Antibody variants against phosphopantetheine adenylyltransferase

The target is phosphopantetheine adenylyltransferase from Acidovorax ebreus: MAHVLAVYPGTFDPITLGHEDLVRRAARLFDRVIVAVAIAHHKKTLFSLDERMEMARQALADCPQVQVESFEGLVTEFTAARGGTAMVRGLRSGTDFDYEFQLAGMNRALVPGVETVFLTPASQYQFISSTLVREIGTLGGDVAQFVSPGVHERLLHKLGRTAAA

The starting antibody Fv, numbered sequentially along each chain: VH: EVQLVQSGAEVKKPGESLKISCKGSGYDFTRYAIGWVRQMPGKGLEWMGDILPKASFITYSEKFKVQVTISADKSISTAYLQWSSLKASDTAMYYCARTPPKTNRSKTEYDEYWGQGTLVTVSS VL: DIVMTQTPLSLSVTPGQPASISCRSSQSLEDSYEETNLHWYLQKPGQSPQLLIYAVSNRASGVPDRFSGSGSGTDFTLKISRVEAEDVGVYYCSQHDGDLTTFGQGTKVEIK

Predicted structure:
């Protein structure tokens, strides 16, 4: 049986329960999963690269098929360089599908040996995003239901908030 | 040095065909998209579409989808914009641009290059 | 299609003074990768457009630090801290949503 390595790319600023759900689903389908954390030189992130990678490692520490790496440049080239053949993306809505479908076609044109695989999160995670978590958190809202406990603690600390967790 | 050199100005009549070119040099032509942008006299910029030459992957603006054909010849590192039947309303400046790949999700370098423009005049 | 609306459409600035240009999109510009593909261009008189700012706030190579970009969601701003004579031209914001690119109408900046 062929061993399939899949890559799950993202900024993960921070990693959410929705991201974790998708990684765990991918780990059921593929032999190995790399959570590829974008270095993201081109945008301001709330957390540093090291912080984002550490949070992802801690959140997924119970998944032996999962490893966390940083990447820059084209994600399909990163995938191919590690002998991977699948790139995993989450679909939360039909609007996401149109955008992701176009990108999948472009990625295949660039690196034909890497295919894009779409997964949908469990319904309770369907609308969670890192942007939503950062926005609600910055406005003083409660985000504990959207992130793992360790991520929640780091988020409150980063935002200068304290709460009885 | 990355350069995009476009073909010269054109004076045409309505109903004539036209193919203008954009030759890229100083980089791997096949790995970067070439986009086409129209600027009507005294007006702003309008994206028409782009091509990724490696697999002839072409995306069109809905407005221009049936009006123009975008193509490329990888062997001579040249992209093309083509009309089968020009209209007076096609009078404009046309730019080509090498844009950053839409698929680069952790950009370490974000370079964009524009051609000098090709003026197309369509008048009876 | 995403509509990009710039204000003002024309701006006359005393040399050395700041300038600010607003760009508003008809919907959030964050894509499914949580990236905001909002860019700013300058077209100087008689020239091709040139990239100034990419991904909201990153200066393109060779762009002076008097240019800065900011914003999120649907509201974005280009600022020039001290306008110089070489900054004259038409400024455009643009968005790229993976499939389509659209430009704002442009803001003409002049020195008075």
């Amino acid at each position: 049986m062929a061993h399939v390595l899949a890559v799950y790319p993202g900024t993960f600023d921070p990693i959410t329960l929705g991201h974790e759900d998708l990684v765990r689903r991918a780990a059921r389908l593929f032999d190995r999963v790399i959570v590829a954390v974008a270095i993201a030189h081109h945008k301001k992130t709330l957390f540093s690269l090291d912080e984002r990678m550490e949070m992802a490692r801690q959140a997924l520490a119970d998944c032996p098929q999962v490893q966390v790496e940083s990447f820059e440049g084209l994600v399909t080239e990163f995938t191919a360089a590690r002998g991977g053949t699948a790139m995993v993306r989450g679909l939360r809505s039909g609007t996401d599908f149109d955008y992701e479908f176009q990108l999948a076609g472009m990625n295949r044109a660039l690196v034909p040996g890497v295919e894009t695989v779409f997964l949908t999160p469990a319904s309770q995670y369907q609308f969670i995003s890192s942007t939503l978590v950062r926005e609600i958190g910055t406005l003083g809202g409660d985000v504990a239901q959207f992130v793992s406990p360790g991520v929640h603690e780091r988020l409150l600390h980063k935002l200068g908030r304290t709460a009885a967790a | 040095e990355v350069q995009l050199v476009q073909s010269g100005a054109e004076v045409k009549k309505p109903g004539e065909s036209l193919k203008i070119s954009c030759k890229g040099s100083g980089y791997d032509f096949t790995r970067y998209a070439i986009g086409w942008v129209r600027q009507m006299p005294g007006k702003g910029l309008e994206w028409m579409g782009d091509i990724l030459p490696k697999a002839s992957f072409i995306t069109y603006s809905e407005k221009f989808k049936v009006q123009v054909t975008i193509s490329a010849d990888k062997s001579i590192s040249t992209a093309y914009l083509q009309w089968s039947s020009l209209k007076a309303s096609d009078t404009a400046m046309y730019y080509c641009a090498r844009t950053p790949p839409k698929t680069n999700r952790s950009k370490t370098e974000y370079d964009e290059y524009w051609g000098q423009g090709t003026l197309v005049t369509v008048s009876s | 299609d995403i509509v990009m609306t710039q204000t003002p459409l024309s701006l006359s600035v005393t040399p050395g003074q700041p300038a600010s240009i607003s760009c508003r999109s008809s919907q959030s510009l964050e894509d499914s990768y949580e990236e905001t593909n909002l860019h700013w261009y300058l077209q100087k008189p008689g020239q091709s457009p040139q990239l100034l700012i990419y991904a909201v706030s990153n200066r393109a190579s060779g762009v002076p630090d008097r240019f800065s970009g900011s914003g999120s969601g649907t509201d974005f701003t280009l600022k020039i801290s001290r306008v110089e004579a070489e900054d004259v031209g038409v400024y455009y914001c643009s968005q790229h949503d993976g499939d389509l690119t659209t430009f704002g109408q442009g803001t003409k900046v002049e020195i008075k």

All structures and outcomes here are computed predictions, not experimental measurements.

Does the pair heavy K102T and light Y33N improve complementarity with the target?

Prediction: No, modelled binding worsens greatly. Light Y33, in CDR-L1, hydrogen-bonds to target R89 and lies against R89 and L103, while heavy K102, in CDR-H3, only grazes target L103 and M106. The variant cannot be placed reliably on the target. Losing the aromatic ring is a plausible cause, but this round cannot separate the two changes, and neither is kept.

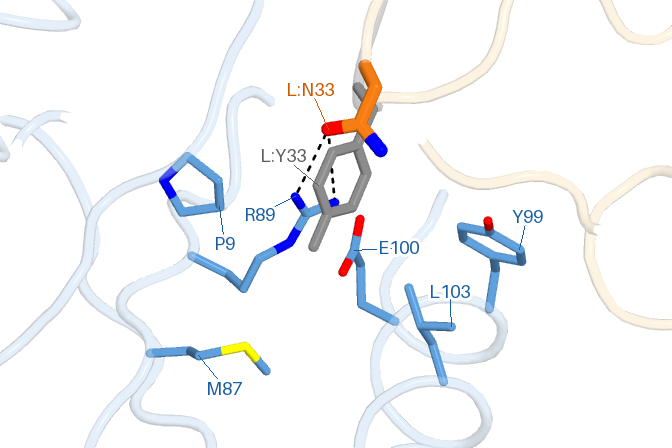
Light Y33N near target R89 and L103, with the old side chain gray, the new one orange and target residues blue. These views use one predicted model apiece and draw its polar contacts as dashes; the discussion ignores those that don't recur across predictions.

Is heavy T59L, in CDR-H2, deleterious to binding?

Prediction: Yes, it is expected to be deleterious. The threonine makes only glancing contact with target Q102, yet with leucine no dependable binding arrangement emerges. So faint a contact does not explain the loss.

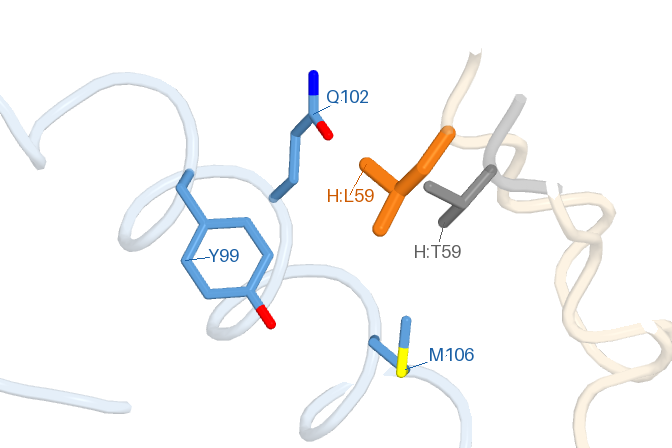
Heavy T59L with target Y99, Q102 and M106.

Does light E35Q, in CDR-L1, help or hurt?

Prediction: It hurts badly. The glutamate hydrogen-bonds to target H42 and rests against H42 and K43, whereas the glutamine variant has no trustworthy placement. Glutamine is nearly the same shape, which suggests that negative charge matters beside the target lysine. The starting design remains the running best.

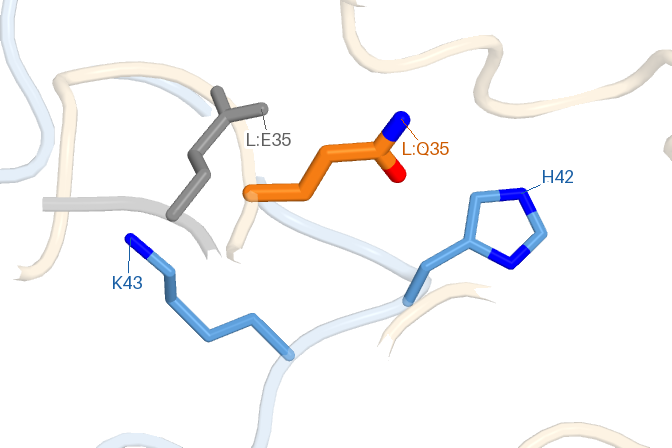
Light E35Q beside target H42 and K43.

Can light D97F, in CDR-L3, be regarded as beneficial for engaging the target?

Prediction: Yes, it is beneficial in the model. The aspartate hardly reaches target Y99, but phenylalanine settles against both Y99 and T95. A broad nonpolar ring probably suits the tyrosine better than a small charged group that prefers water. The change joins the running best.

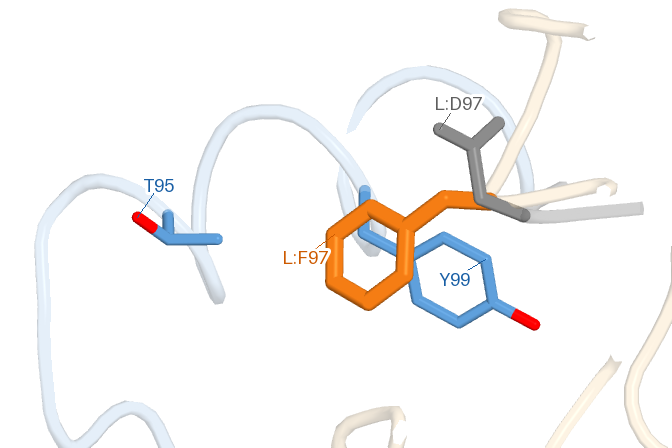
Light D97F with target T95 and Y99.

Does heavy N104F, in CDR-H3, improve the fit at the interface?

Prediction: Yes, computed binding improves. The asparagine touches target V75 and shares a backbone-to-backbone hydrogen bond with it. Phenylalanine preserves both interactions and also reaches target P9, G10, A38 and F71, apparently filling a largely nonpolar pocket. Elsewhere, heavy L52, S106 and T108 gain contacts, while heavy T103 loses its packing against target N107. The change is carried forward.

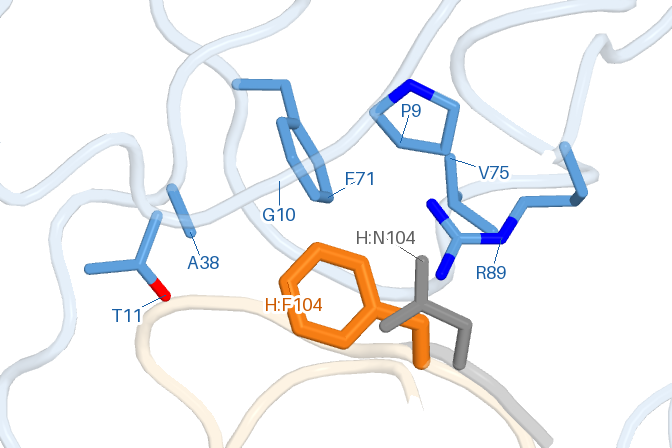
Heavy N104F among target P9, G10, A38, F71 and V75.

Is heavy A33I, in CDR-H1, deleterious to binding?

Prediction: No, it is expected to be neutral. Alanine has no lasting contact with the target. Isoleucine reaches target M106, while heavy T108 loses contact with target G73. An added contact need not make a better design, and the running best keeps alanine in this round.

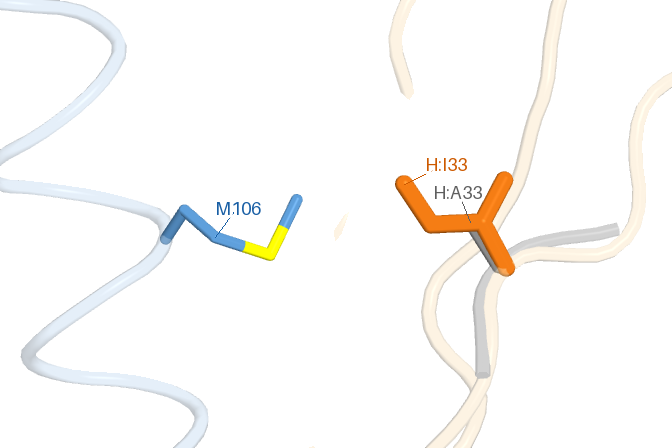
Heavy A33I beside target M106.

Does heavy S106D, in CDR-H3, help or hurt?

Prediction: It hurts. Serine nestles against target A38, F71 and E72 and hydrogen-bonds to the backbone of I39 and F71. Aspartate keeps the main-chain link to target G73, but trades the serine's other bonds for one to the backbone of A40 and brings negative charge close to E72. Repulsion and the loss of a hydroxyl donor are the likely costs, so serine stays.

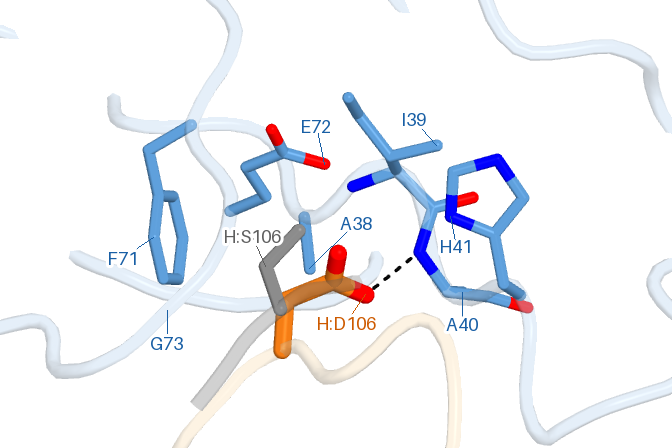
Heavy S106D among target I39, A40, F71, E72 and G73.

Can heavy A33I together with heavy K107D be regarded as beneficial for engaging the target?

Prediction: Yes, the pair is computed to be beneficial. Isoleucine again meets target M106. In CDR-H3, the lysine lies against target I39 and H41 and forms a salt bridge with E72, whereas aspartate merely brushes H41, G73 and L74. Since heavy A33I alone is neutral, the gain seems to need K107D, by itself or in combination. The contacts do not explain why giving up a salt bridge should help. Both changes enter the running best.

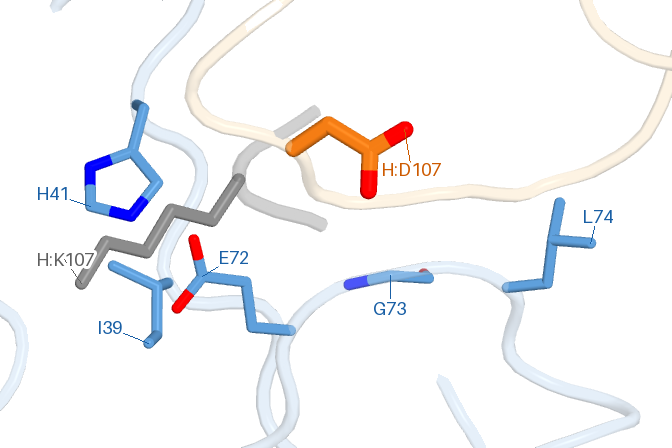
Heavy K107D with target I39, H41, E72, G73 and L74.

Does heavy L52S, in CDR-H2, improve complementarity with the target?

Prediction: No, predicted binding worsens sharply. Leucine covers a hydrophobic patch formed by target M106, A109 and L110. Serine scarcely reaches it, and light D99 also loses its hydrogen bond to target Q102. A small polar side chain probably leaves the patch poorly buried, and leucine is retained.

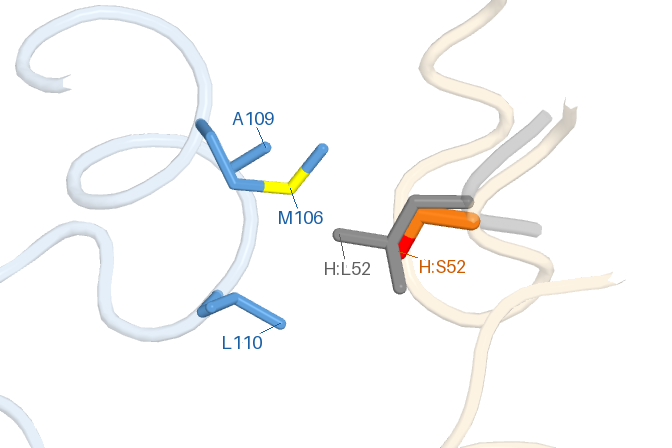
Heavy L52S facing target M106, A109 and L110.

Is heavy D107E deleterious to binding?

Prediction: No, it is modelled as neutral. Like aspartate, glutamate only skims the target, here at H41, H42 and G73. With so little contact, the length of the acid seems unimportant. The running best keeps aspartate.

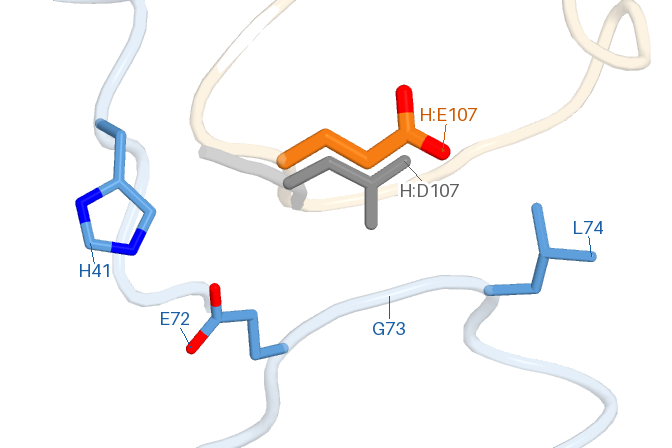
Heavy D107E near target H41, E72, G73 and L74.

Does heavy I33L help or hurt?

Prediction: Neither. Isoleucine sits against target M106, and leucine touches it only lightly. This agrees with the neutral exchange of alanine for isoleucine, suggesting that the contact contributes little. Isoleucine stays.

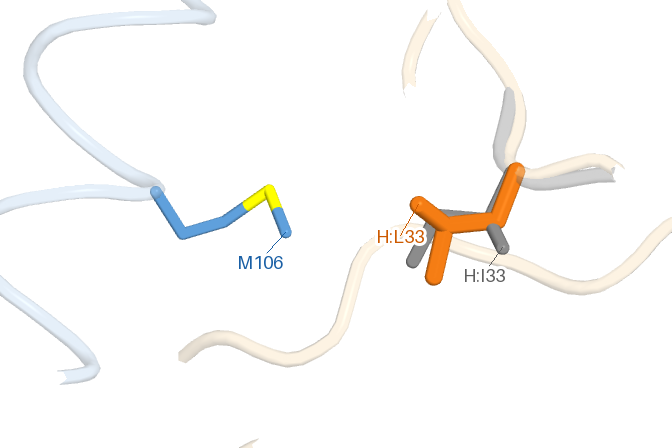
Heavy I33L beside target M106.

Can light E34L, in CDR-L1, be regarded as beneficial for engaging the target?

Prediction: No, it is expected to be highly detrimental. Glutamate hydrogen-bonds to the backbone of target S130 and T131 and to the T131 side chain, while its own backbone bonds to target K43. With leucine these bonds disappear, the antibody shifts on the target, and the new side chain lies against target R89. Light D31 gains a salt bridge to R89, but light S32 loses its bond there. A hydrocarbon apparently cannot replace this polar anchor, and the change is dropped.

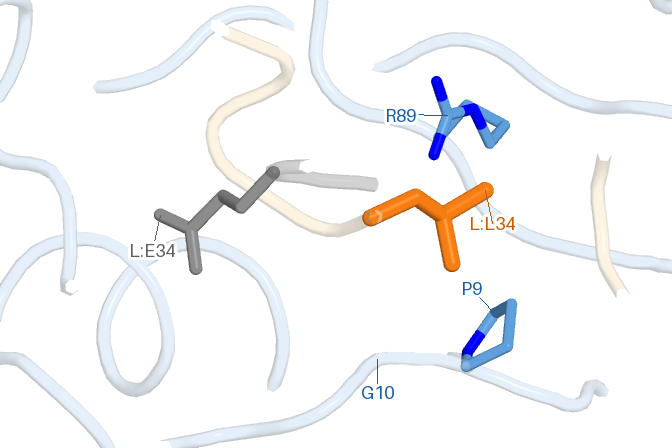
Light E34L near target P9, G10 and R89, with the old binder superimposed on the new pose.

Does light E34D improve complementarity at the interface?

Prediction: No, modelled binding worsens, though less than with leucine. Aspartate keeps the charge and the backbone bond to target K43, and it bonds to the side chain of target S130. It loses the bonds to the S130 backbone and to T131. Being one carbon shorter, it probably lacks the reach, so glutamate remains.

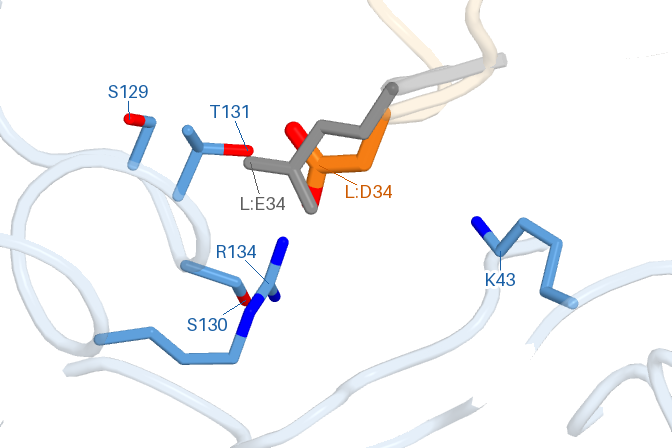
Light E34D with target K43, S130 and T131.

Is light D31E, in CDR-L1, deleterious to binding?

Prediction: Yes, it is computed to be severely deleterious. Aspartate both touches and hydrogen-bonds to target Y99, while glutamate keeps only the touch. Light S32 gains bonds to target R92 and D96, but heavy L52 loses contact with target A109, and heavy F57 with G105 and A109. The extra length may spoil the local geometry and unsettle the heavy chain too. Aspartate is kept.

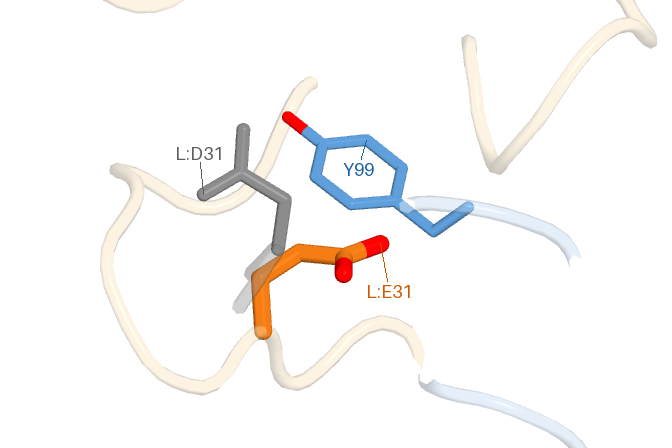
Light D31E beside target Y99.

The best design overall carries light D97F with heavy A33I, N104F and K107D. It is predicted to bind far better than the starting design, and its interface is modelled with confidence.

Its sequence is: VH: EVQLVQSGAEVKKPGESLKISCKGSGYDFTRYIIGWVRQMPGKGLEWMGDILPKASFITYSEKFKVQVTISADKSISTAYLQWSSLKASDTAMYYCARTPPKTFRSDTEYDEYWGQGTLVTVSS VL: DIVMTQTPLSLSVTPGQPASISCRSSQSLEDSYEETNLHWYLQKPGQSPQLLIYAVSNRASGVPDRFSGSGSGTDFTLKISRVEAEDVGVYYCSQHFGDLTTFGQGTKVEIK

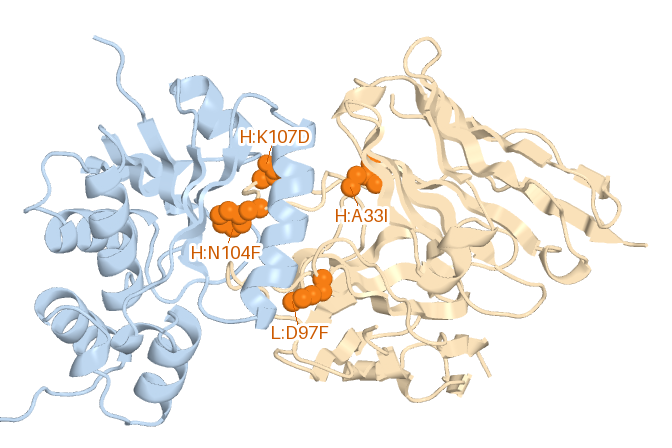
The whole final complex, with the target pale blue, the binder pale orange and the side chains that differ from the start as orange spheres.

What, then, does this target want from a binder? The predictions favor substantial nonpolar side chains at three sites: phenylalanine at heavy 104 among target P9, A38, F71 and V75, leucine at heavy 52 over target M106, A109 and L110, and phenylalanine at light 97 against target Y99.

In CDR-L1 they favor particular acidic residues: aspartate at light 31 for target Y99, glutamate at light 34 for target S130 and T131, and glutamate at light 35 for target H42 and K43. They also prefer serine at heavy 106, against the target backbone, and threonine at heavy 59. Light Y33 and heavy K102 are best retained, though they are tested only as a pair. There is more freedom at heavy 33, and heavy 107 accepts either acid.

The predictions argue against shrinking heavy L52 to a polar residue, putting an acid at heavy 106 beside target E72, and neutralizing light E34 or E35. At light 31 and 34, even a one-carbon difference that preserves the charge is expected to weaken binding.